# Mutating a minibinder against a Ruminococcus Spo0A domain protein

The target is the sporulation initiation factor Spo0A C-terminal domain-containing protein from Ruminococcus, or possibly one domain of it.

Target sequence: MKKSIEKRTRILLLALGITPNLIGYGYSASAICKLIEQRKARKKVSYCKLYEEVGKEFFSNGNRVERAIRNAIANTLPRNKVLWENILNFKCSGKLTVSEFLSLCAEKLLMSDE

Starting minibinder sequence: GRAAGRSSRSRADDLLIIAAAIAAAINFARRNERRRRRRDRDEYRDRDDDDDDDEYEDVSIEEYQEIMSDLIDFVEEIMRRR

Computed backbone of the complex, before any changes:
């Protein structure tokens, strides 16, 4: 189960154009998996704590995690707007926050995991 | 809500994800190869400090193989459901 979610998360990121050579790729994959687990456990989500937890995993910090994910979005979303809208089932107004991105990805994977 | 279209939408979503992921993997492999060639031939430009600012890093052969294995597994899973 955990192995399958990690694979699905990485595939989803690739489909969005976020590739492993982006530093934010690993951070995004970890953050999304942790968010999915928190939602399955019906825990309230603190995105600041989420970024800190990912930061600990990568011997970094929450601010760097958030910035790297934001940069990954900025490097990929403008060229892939329609693709993101179709895959994540939302209307993009041009910018997307890190928390919104992570939430959309987690929702997509949770719906698919039925 | 179009109830009759939900199953078709889920299949279309899966196919879109597969196609997009494959395209991204190909682009990623081409980009990695060009970066390696540039490092081998290009003169030193002090890139590893600034260009490494939350944008890009090299990906090992092992990481690439894992990505391709994950894609194959996903394709097989989708084919089995269909």
């Amino acid at each position: 189960m955990k192995k399958s979610i990690e694979k699905r998360t990485r595939i989803l990121l690739l489909a969005l154009g976020i590739t492993p050579n982006l530093i934010g790729y690993g951070y995004s994959a970890s953050a999304i998996c942790k968010l999915i687990e928190q939602r399955k456990a019906r825990k309230k989500v603190s995105y600041c704590k989420l970024y800190e937890e990912v930061g600990k995993e990568f011997f970094s910090n929450g601010n760097r995690v958030e910035r790297a994910i934001r940069n990954a979005i900025a490097n990929t979303l403008p060229r892939n707007k329609v693709l993101w809208e179709n895959i994540l089932n939302f209307k993009c107004s041009g910018k997307l926050t890190v928390s919104e991105f992570l939430s959309l990805c987690a929702e997509k994977l949770l719906m698919s995991d039925e | 809500g179009r109830a009759a279209g939900r199953s078709s939408r889920s299949r279309a979503d899966d196919l879109l994800i597969i196609a997009a992921a494959i395209a991204a993997a190909i682009n990623f492999a081409r980009r990695n190869e060009r970066r390696r060639r540039r490092r081998d031939r290009d003169e030193y430009r002090d890139r590893d400090d600034d260009d490494d600012d939350d944008e890009y890093e090299d990906v090992s052969i092992e990481e690439y193989q894992e990505i391709m294995s994950d894609l194959i597994d996903f394709v097989e899973e989708i084919m089995r459901r269909r």

All structures and binding outcomes here are computed predictions, not measurements.

## D13E and N32D

Q: Are the binder mutations D13E and N32D harmful or helpful to the complex?

A: Neither; the prediction is roughly neutral. In the binder's first helix, D13 forms a salt bridge with target K108, and the longer glutamate keeps it. Position 32, in the same helix, has no lasting contact with the target in either form. Binder L71 loses touch with target I11. The starting sequence remains the working design.

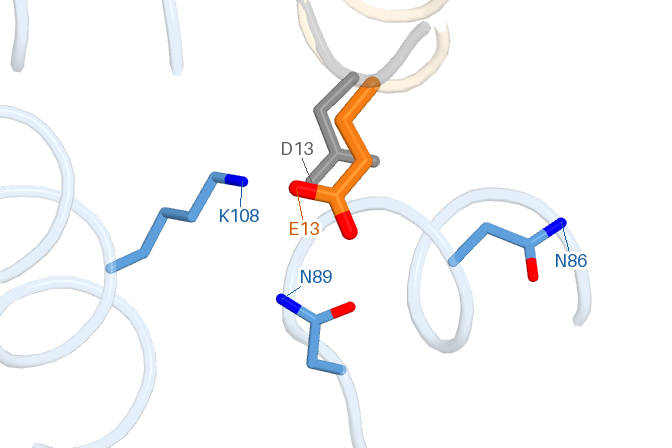
D13E, with the old side chain in gray, the new one in orange, and target N86, N89 and K108 in blue. Throughout, dashed lines are the polar contacts of just the one model drawn; a bond that most other predictions lack is treated as absent in the text.

## E57D

Q: Is the E57D mutant an improvement over the working design?

A: No, its predicted binding is on par. E57, in the binder's loop, makes a backbone-to-backbone hydrogen bond with target N21 and rests against target I23. The shorter aspartate no longer reaches I23 but keeps the hydrogen bond, which may be the more important contact. The mutation is not kept.

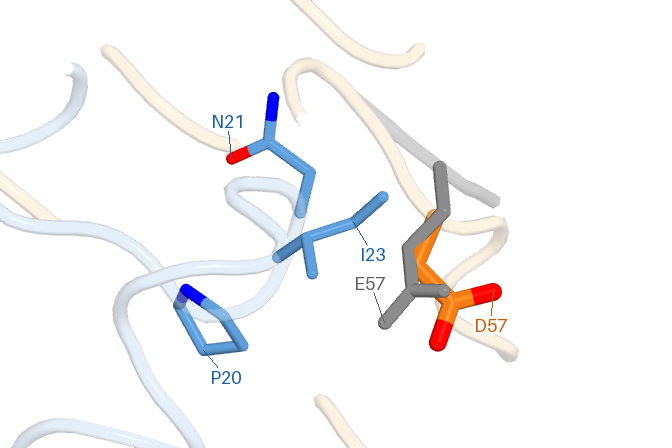
E57D beside target P20, N21 and I23.

## E55N and D73E

Q: What do E55N and D73E together do to complex formation?

A: They are predicted to favor it, and both enter the working design. Binder loop residue 55 keeps its backbone hydrogen bond with target I23 and, as a neutral asparagine, also lies against target N71. In the binder's second helix, E73 preserves the salt bridge that D73 makes with target K7, while L71 loses contact with target I11. The added N71 contact could explain the gain, but neither mutation is tested alone.

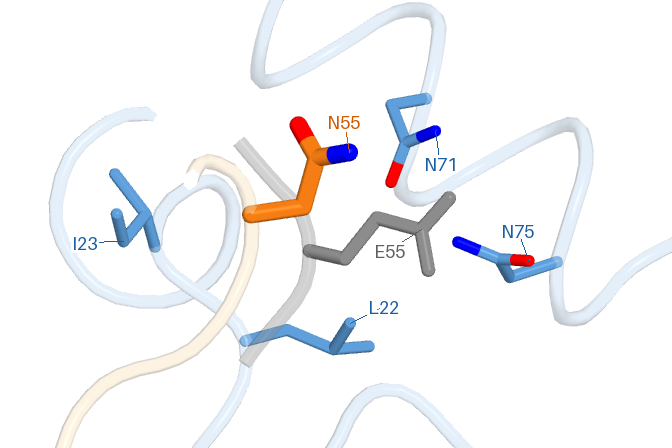
E55N among target L22, I23, N71 and N75.

## L16M and E57L

Q: Do L16M and E57L harm or help the complex?

A: Neither, by prediction, and they are set aside. In the first helix, binder L16 touches target L83 and I87, whereas methionine touches N86 and I87. Leucine at binder position 57 retains the backbone bond to target N21 and the contacts with N21 and I23, suggesting that a negative charge is dispensable here. Binder L71 regains its contact with target I11.

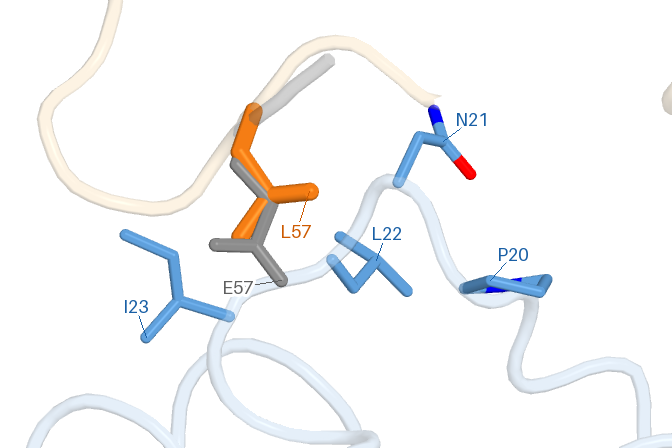
E57L with target P20, N21, L22 and I23.

## N55L

Q: Does N55L improve on the working design?

A: No, it is expected to bind about as well, so N55 stays. Leucine makes the same backbone bond from the loop to target I23 and the same contact with target N71. Since a hydrocarbon side chain of similar size can stand in, asparagine's amide group is probably not essential.

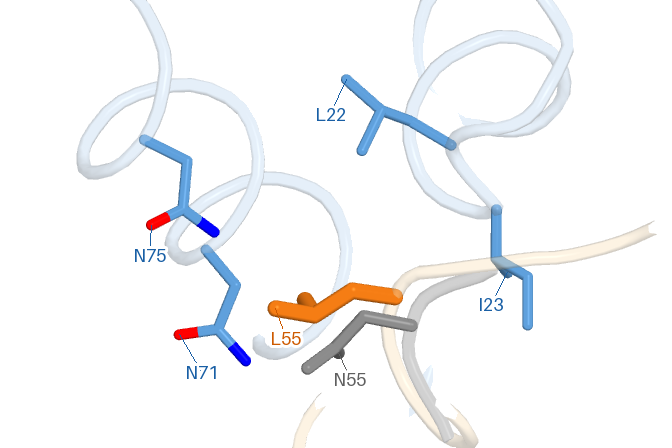
N55L near target L22, I23, N71 and N75.

## A20L and I67V

Q: How do A20L and I67V affect complex formation?

A: It is predicted to be strongly disfavored, and both are dropped. In the working design, A20 in the first helix sits against target A15 and L83, and I67 in the second meets target P20. The mutant cannot be placed reliably on the target. Leucine may overfill a space suited to alanine, or the smaller valine may lose its hold on P20; the pair leaves this open.

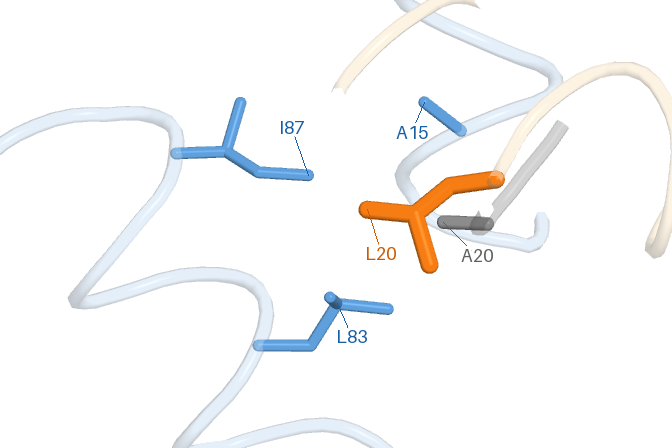
A20L with target A15, L83 and I87.

## A21L and E73D

Q: Is the combination of A21L and E73D harmful or helpful?

A: Very harmful, according to the prediction, so the working design stands. Binder A21 fits against target L14 and A15 from the first helix, and binder E73 pairs with target K7 from the second. No dependable arrangement emerges for the mutant. Aspartate at 73 already makes that salt bridge in the starting design, so crowding by leucine at 21 is the likelier cause, though it is not isolated.

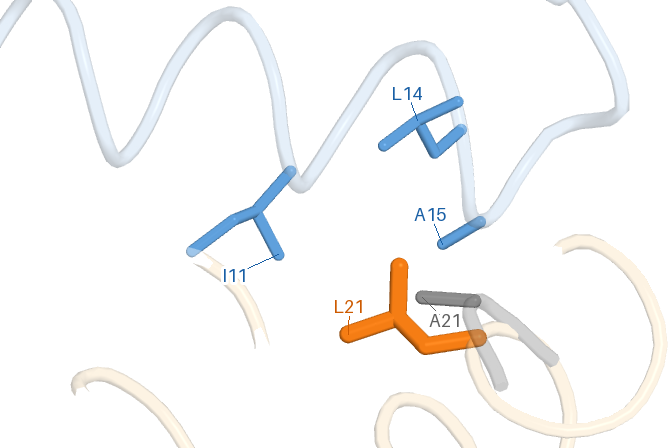
A21L beside target I11, L14 and A15.

## N55H and V59L

Q: Is the mutant carrying N55H and V59L an improvement?

A: No, it is a predicted step backward and is discarded. Where binder N55 bonds to the backbone of target I23 and touches N71, histidine only grazes I23. Further along the loop, binder V59 contacts target P20 and N21, but leucine keeps only P20. Binder E57 also loses its contact with target I23. The loop seems to fit less closely, and either larger side chain could be responsible.

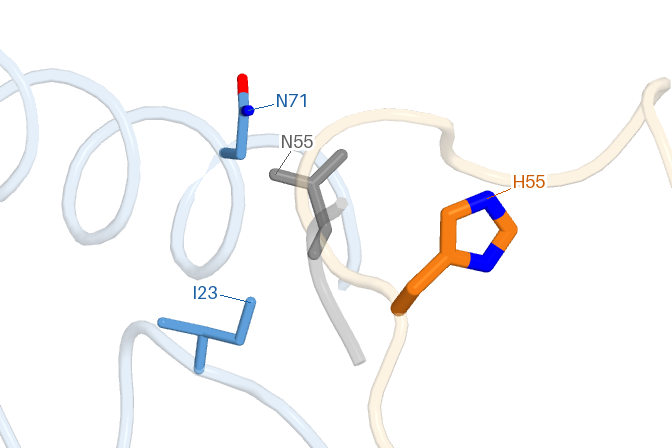
N55H with target I23 and N71.

## I17Y and E57D

Q: What outcome should be expected from I17Y with E57D?

A: Complex formation is predicted to be heavily disfavored, and neither is adopted. Binder I17, in the first helix, nestles against target A15 and I87, while loop residue E57 lies along target N21 and I23. The mutant's position on the target is too uncertain to read contacts from. E57D alone is neutral in the starting design, which points toward tyrosine being too bulky or too polar for this hydrophobic patch.

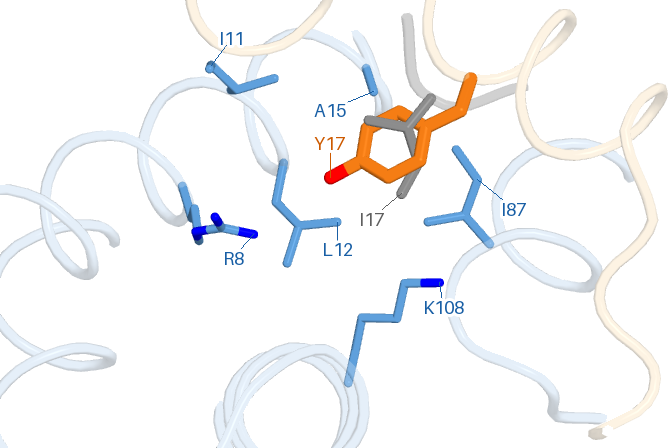
I17Y amid target I11, L12, A15 and I87.

## D54E

Q: Is D54E harmful or helpful to the complex?

A: Helpful, by prediction, and it joins the working design. This binder loop residue hydrogen-bonds through its backbone to target R64 both before and after, so the contacts do not explain the gain. One possibility is that the longer side chain brings its negative charge nearer to target R64 and R67.

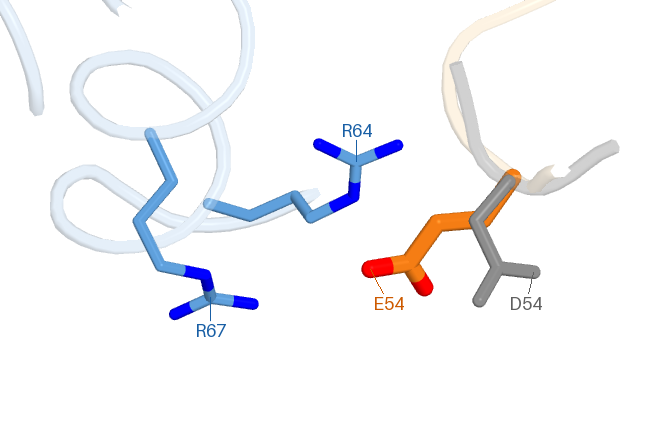
D54E near target R64 and R67.

## F28L

Q: Is F28L an improvement for binding the target?

A: No, computed binding is on par, and F28 stays. From the first helix, the binder's phenylalanine covers target T19, P20 and N21. Leucine gives up T19 but keeps P20 and N21, so a smaller hydrophobic side chain appears to do much of the ring's job.

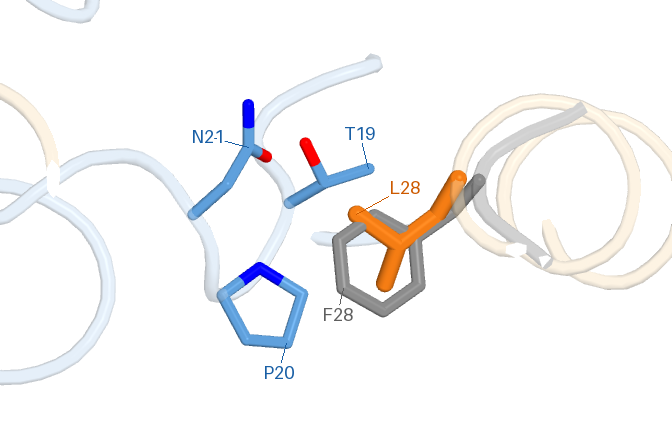
F28L with target T19, P20 and N21.

## L71A

Q: What does L71A do to complex formation?

A: It is predicted to disfavor it sharply, so L71 is retained. This second-helix leucine only brushes target I11, yet with alanine there is no trustworthy model of the complex. So slight a contact does not account for the loss. Leucine may instead support the packing of the binder's own helices.

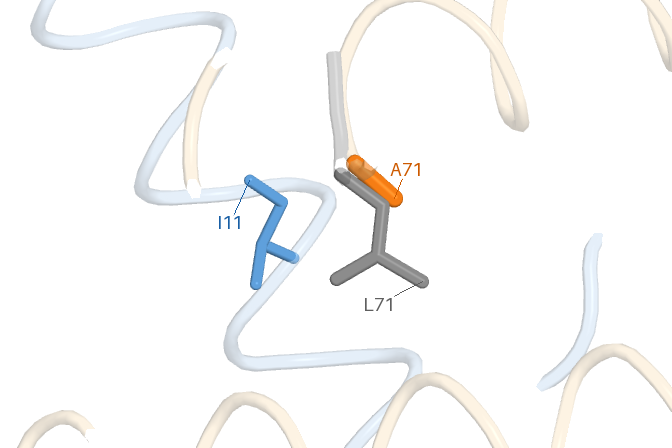
L71A beside target I11.

## A21M and L71R

Q: Do A21M and L71R help or harm the complex?

A: They are predicted to harm it severely and are not kept. Binder A21 lies against target L14 and A15, and binder L71 lightly touches target I11; the mutant finds no convincing placement. Methionine may crowd the first site, and arginine may put a charge in hydrophobic surroundings at the second. Because replacing L71 can be damaging by itself, the blame cannot be pinned on A21M.

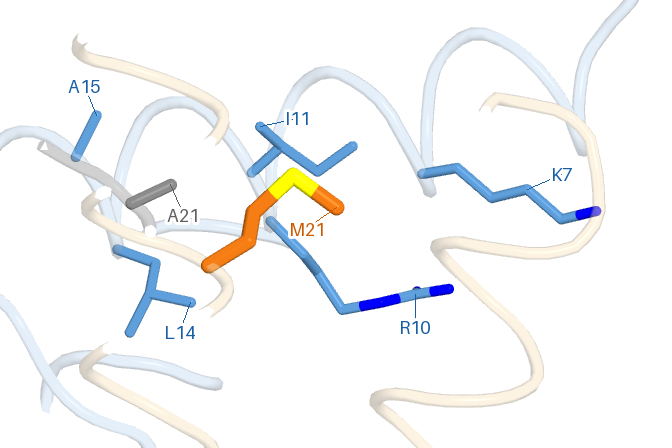
A21M laid onto the earlier design's pose, with target K7, R10, I11, L14 and A15.

## E57R and I67M

Q: Do E57R and I67M improve on the working design?

A: Yes, predicted binding improves, and both are carried forward. Arginine keeps the loop's backbone bond to target N21 and its contacts with N21 and I23, and adds a hydrogen bond to the backbone of target P20. In the second helix, the longer, flexible methionine reaches target L14 as well as P20, where isoleucine meets only P20. Each mutation adds a contact, so either or both may contribute.

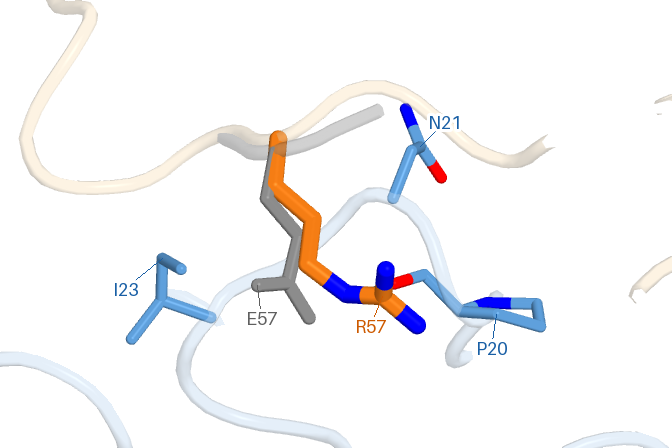
E57R alongside target P20, N21 and I23.

## R81E

Q: How does R81E affect complex formation?

A: It is predicted to leave it essentially unchanged and is not adopted. Binder R81, at the end of the second helix, sits near the likewise positive R8 of the target. Glutamate removes that pairing of like charges but makes no persistent contact of its own. Any repulsion there is probably minor.

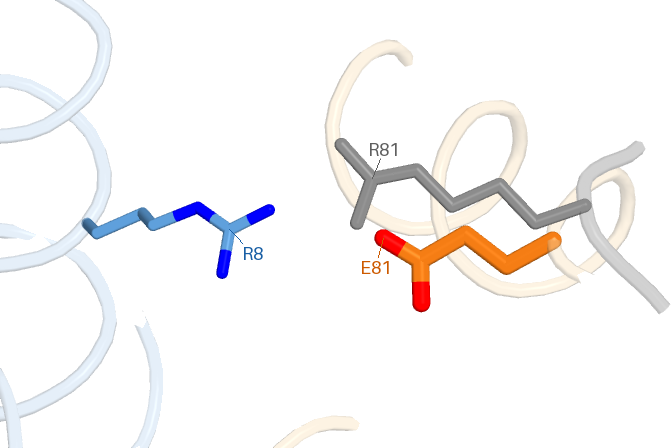
R81E with target R8.

## F28L in the current working design

Q: With binder R57 and M67 now in place, is F28L harmful or helpful?

A: Helpful, the prediction says, and L28 is kept. Here the binder's phenylalanine touches only target T19 and N21, while leucine also reaches P20. Binder L71 loses its contact with target I11. The same mutation is neutral before R57 and M67 arrive; both touch target P20, so they may alter which side chain fits best beside it.

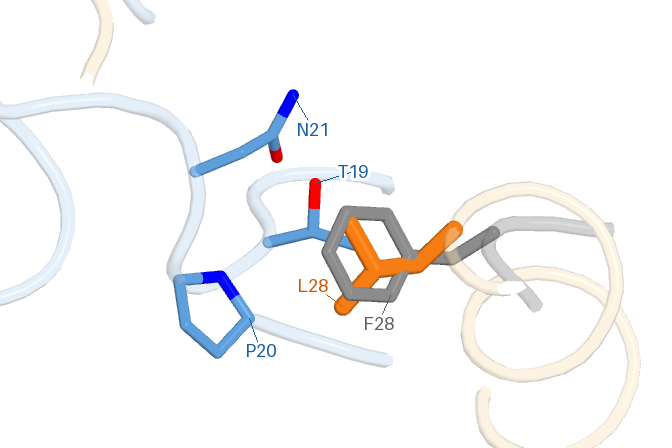
F28L next to target T19, P20 and N21.

## Y56F

Q: Is the Y56F mutant an improvement over the working design?

A: No, it is predicted to be on par, and Y56 remains. The binder's loop tyrosine leans on target N21 and L22 and hydrogen-bonds to N75. Phenylalanine, lacking the hydroxyl, keeps only L22. Meanwhile binder E54 gains a salt bridge with target R67, which may offset the losses.

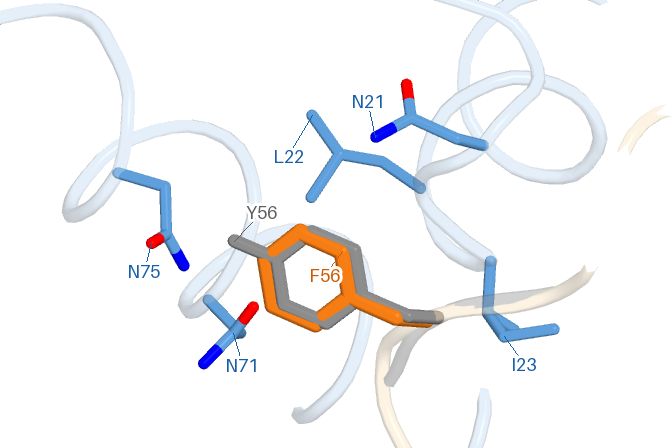
Y56F among target N21, L22, I23, N71 and N75.

## D13F and A24L

Q: What is the effect of D13F and A24L on complex formation?

A: It is predicted to be strongly disfavored, and both are rejected. In the first helix, binder position 13 trades its salt bridge with target K108 for contacts with target R8 and I11. Binder A24 skims target L14, G17 and T19, whereas leucine meets P20.

The binder as a whole shifts: its L16 moves from target L83 to A15, and its I17 and A20 move from target A15 to I11. The lost charge pair, the added bulk or both may displace the helix.

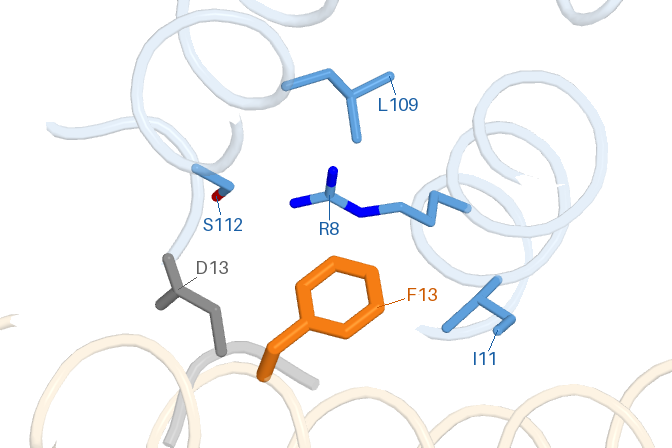
D13F, with the old binder laid onto the new pose, near target R8, I11, L109 and S112.

## The resulting design

The best design overall carries F28L, D54E, E55N, E57R, I67M and D73E. It is predicted to bind far better than the start, and its interface is modelled with confidence.

Final sequence: GRAAGRSSRSRADDLLIIAAAIAAAINLARRNERRRRRRDRDEYRDRDDDDDDENYRDVSIEEYQEMMSDLIEFVEEIMRRR

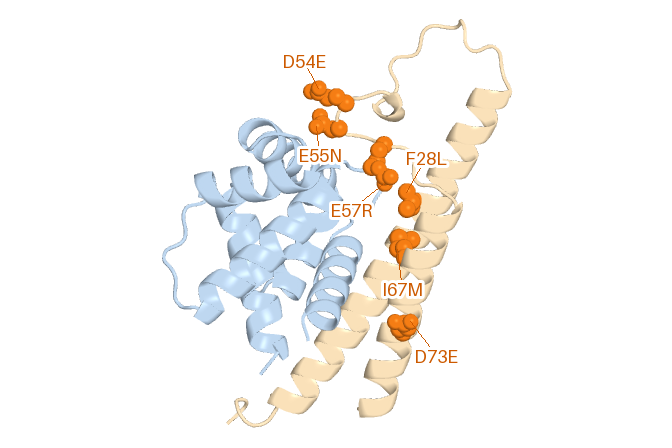
The whole final complex, with the target in pale blue, the binder in pale orange, and side chains that differ from the start as orange spheres.

## What this target wants from a binder

The predictions favor a close-fitting hydrophobic face on the first helix, with binder L16, I17, A20 and A21 against target L14, A15, L83 and I87. Methionine appears acceptable at 16. Leucine at 28 suits target T19, P20 and N21, although it beats phenylalanine only once binder R57 and M67 are present.

In the loop, they favor backbone hydrogen bonds from binder 55 and 57 to target I23 and N21. Side chains have some freedom: asparagine or leucine serves at 55, and tyrosine or phenylalanine at 56, while glutamate is preferred to aspartate at 54. Binder R57 and second-helix M67 are favored as a pair, joining V59 around target P20.

Acidic binder residues meet the target's basic ones in the final model: D13 with K108, D14 with R8, D70 with K7 and R10, and E73 with K7. Binder F74 adds an aromatic contact with target R8 and I11.

The predictions argue against trimming binder L71 to alanine, however little it touches the target. They also caution against larger side chains at binder positions 17, 20 and 21, against D13F with A24L, and against N55H with V59L, although these warnings all rest on paired mutations.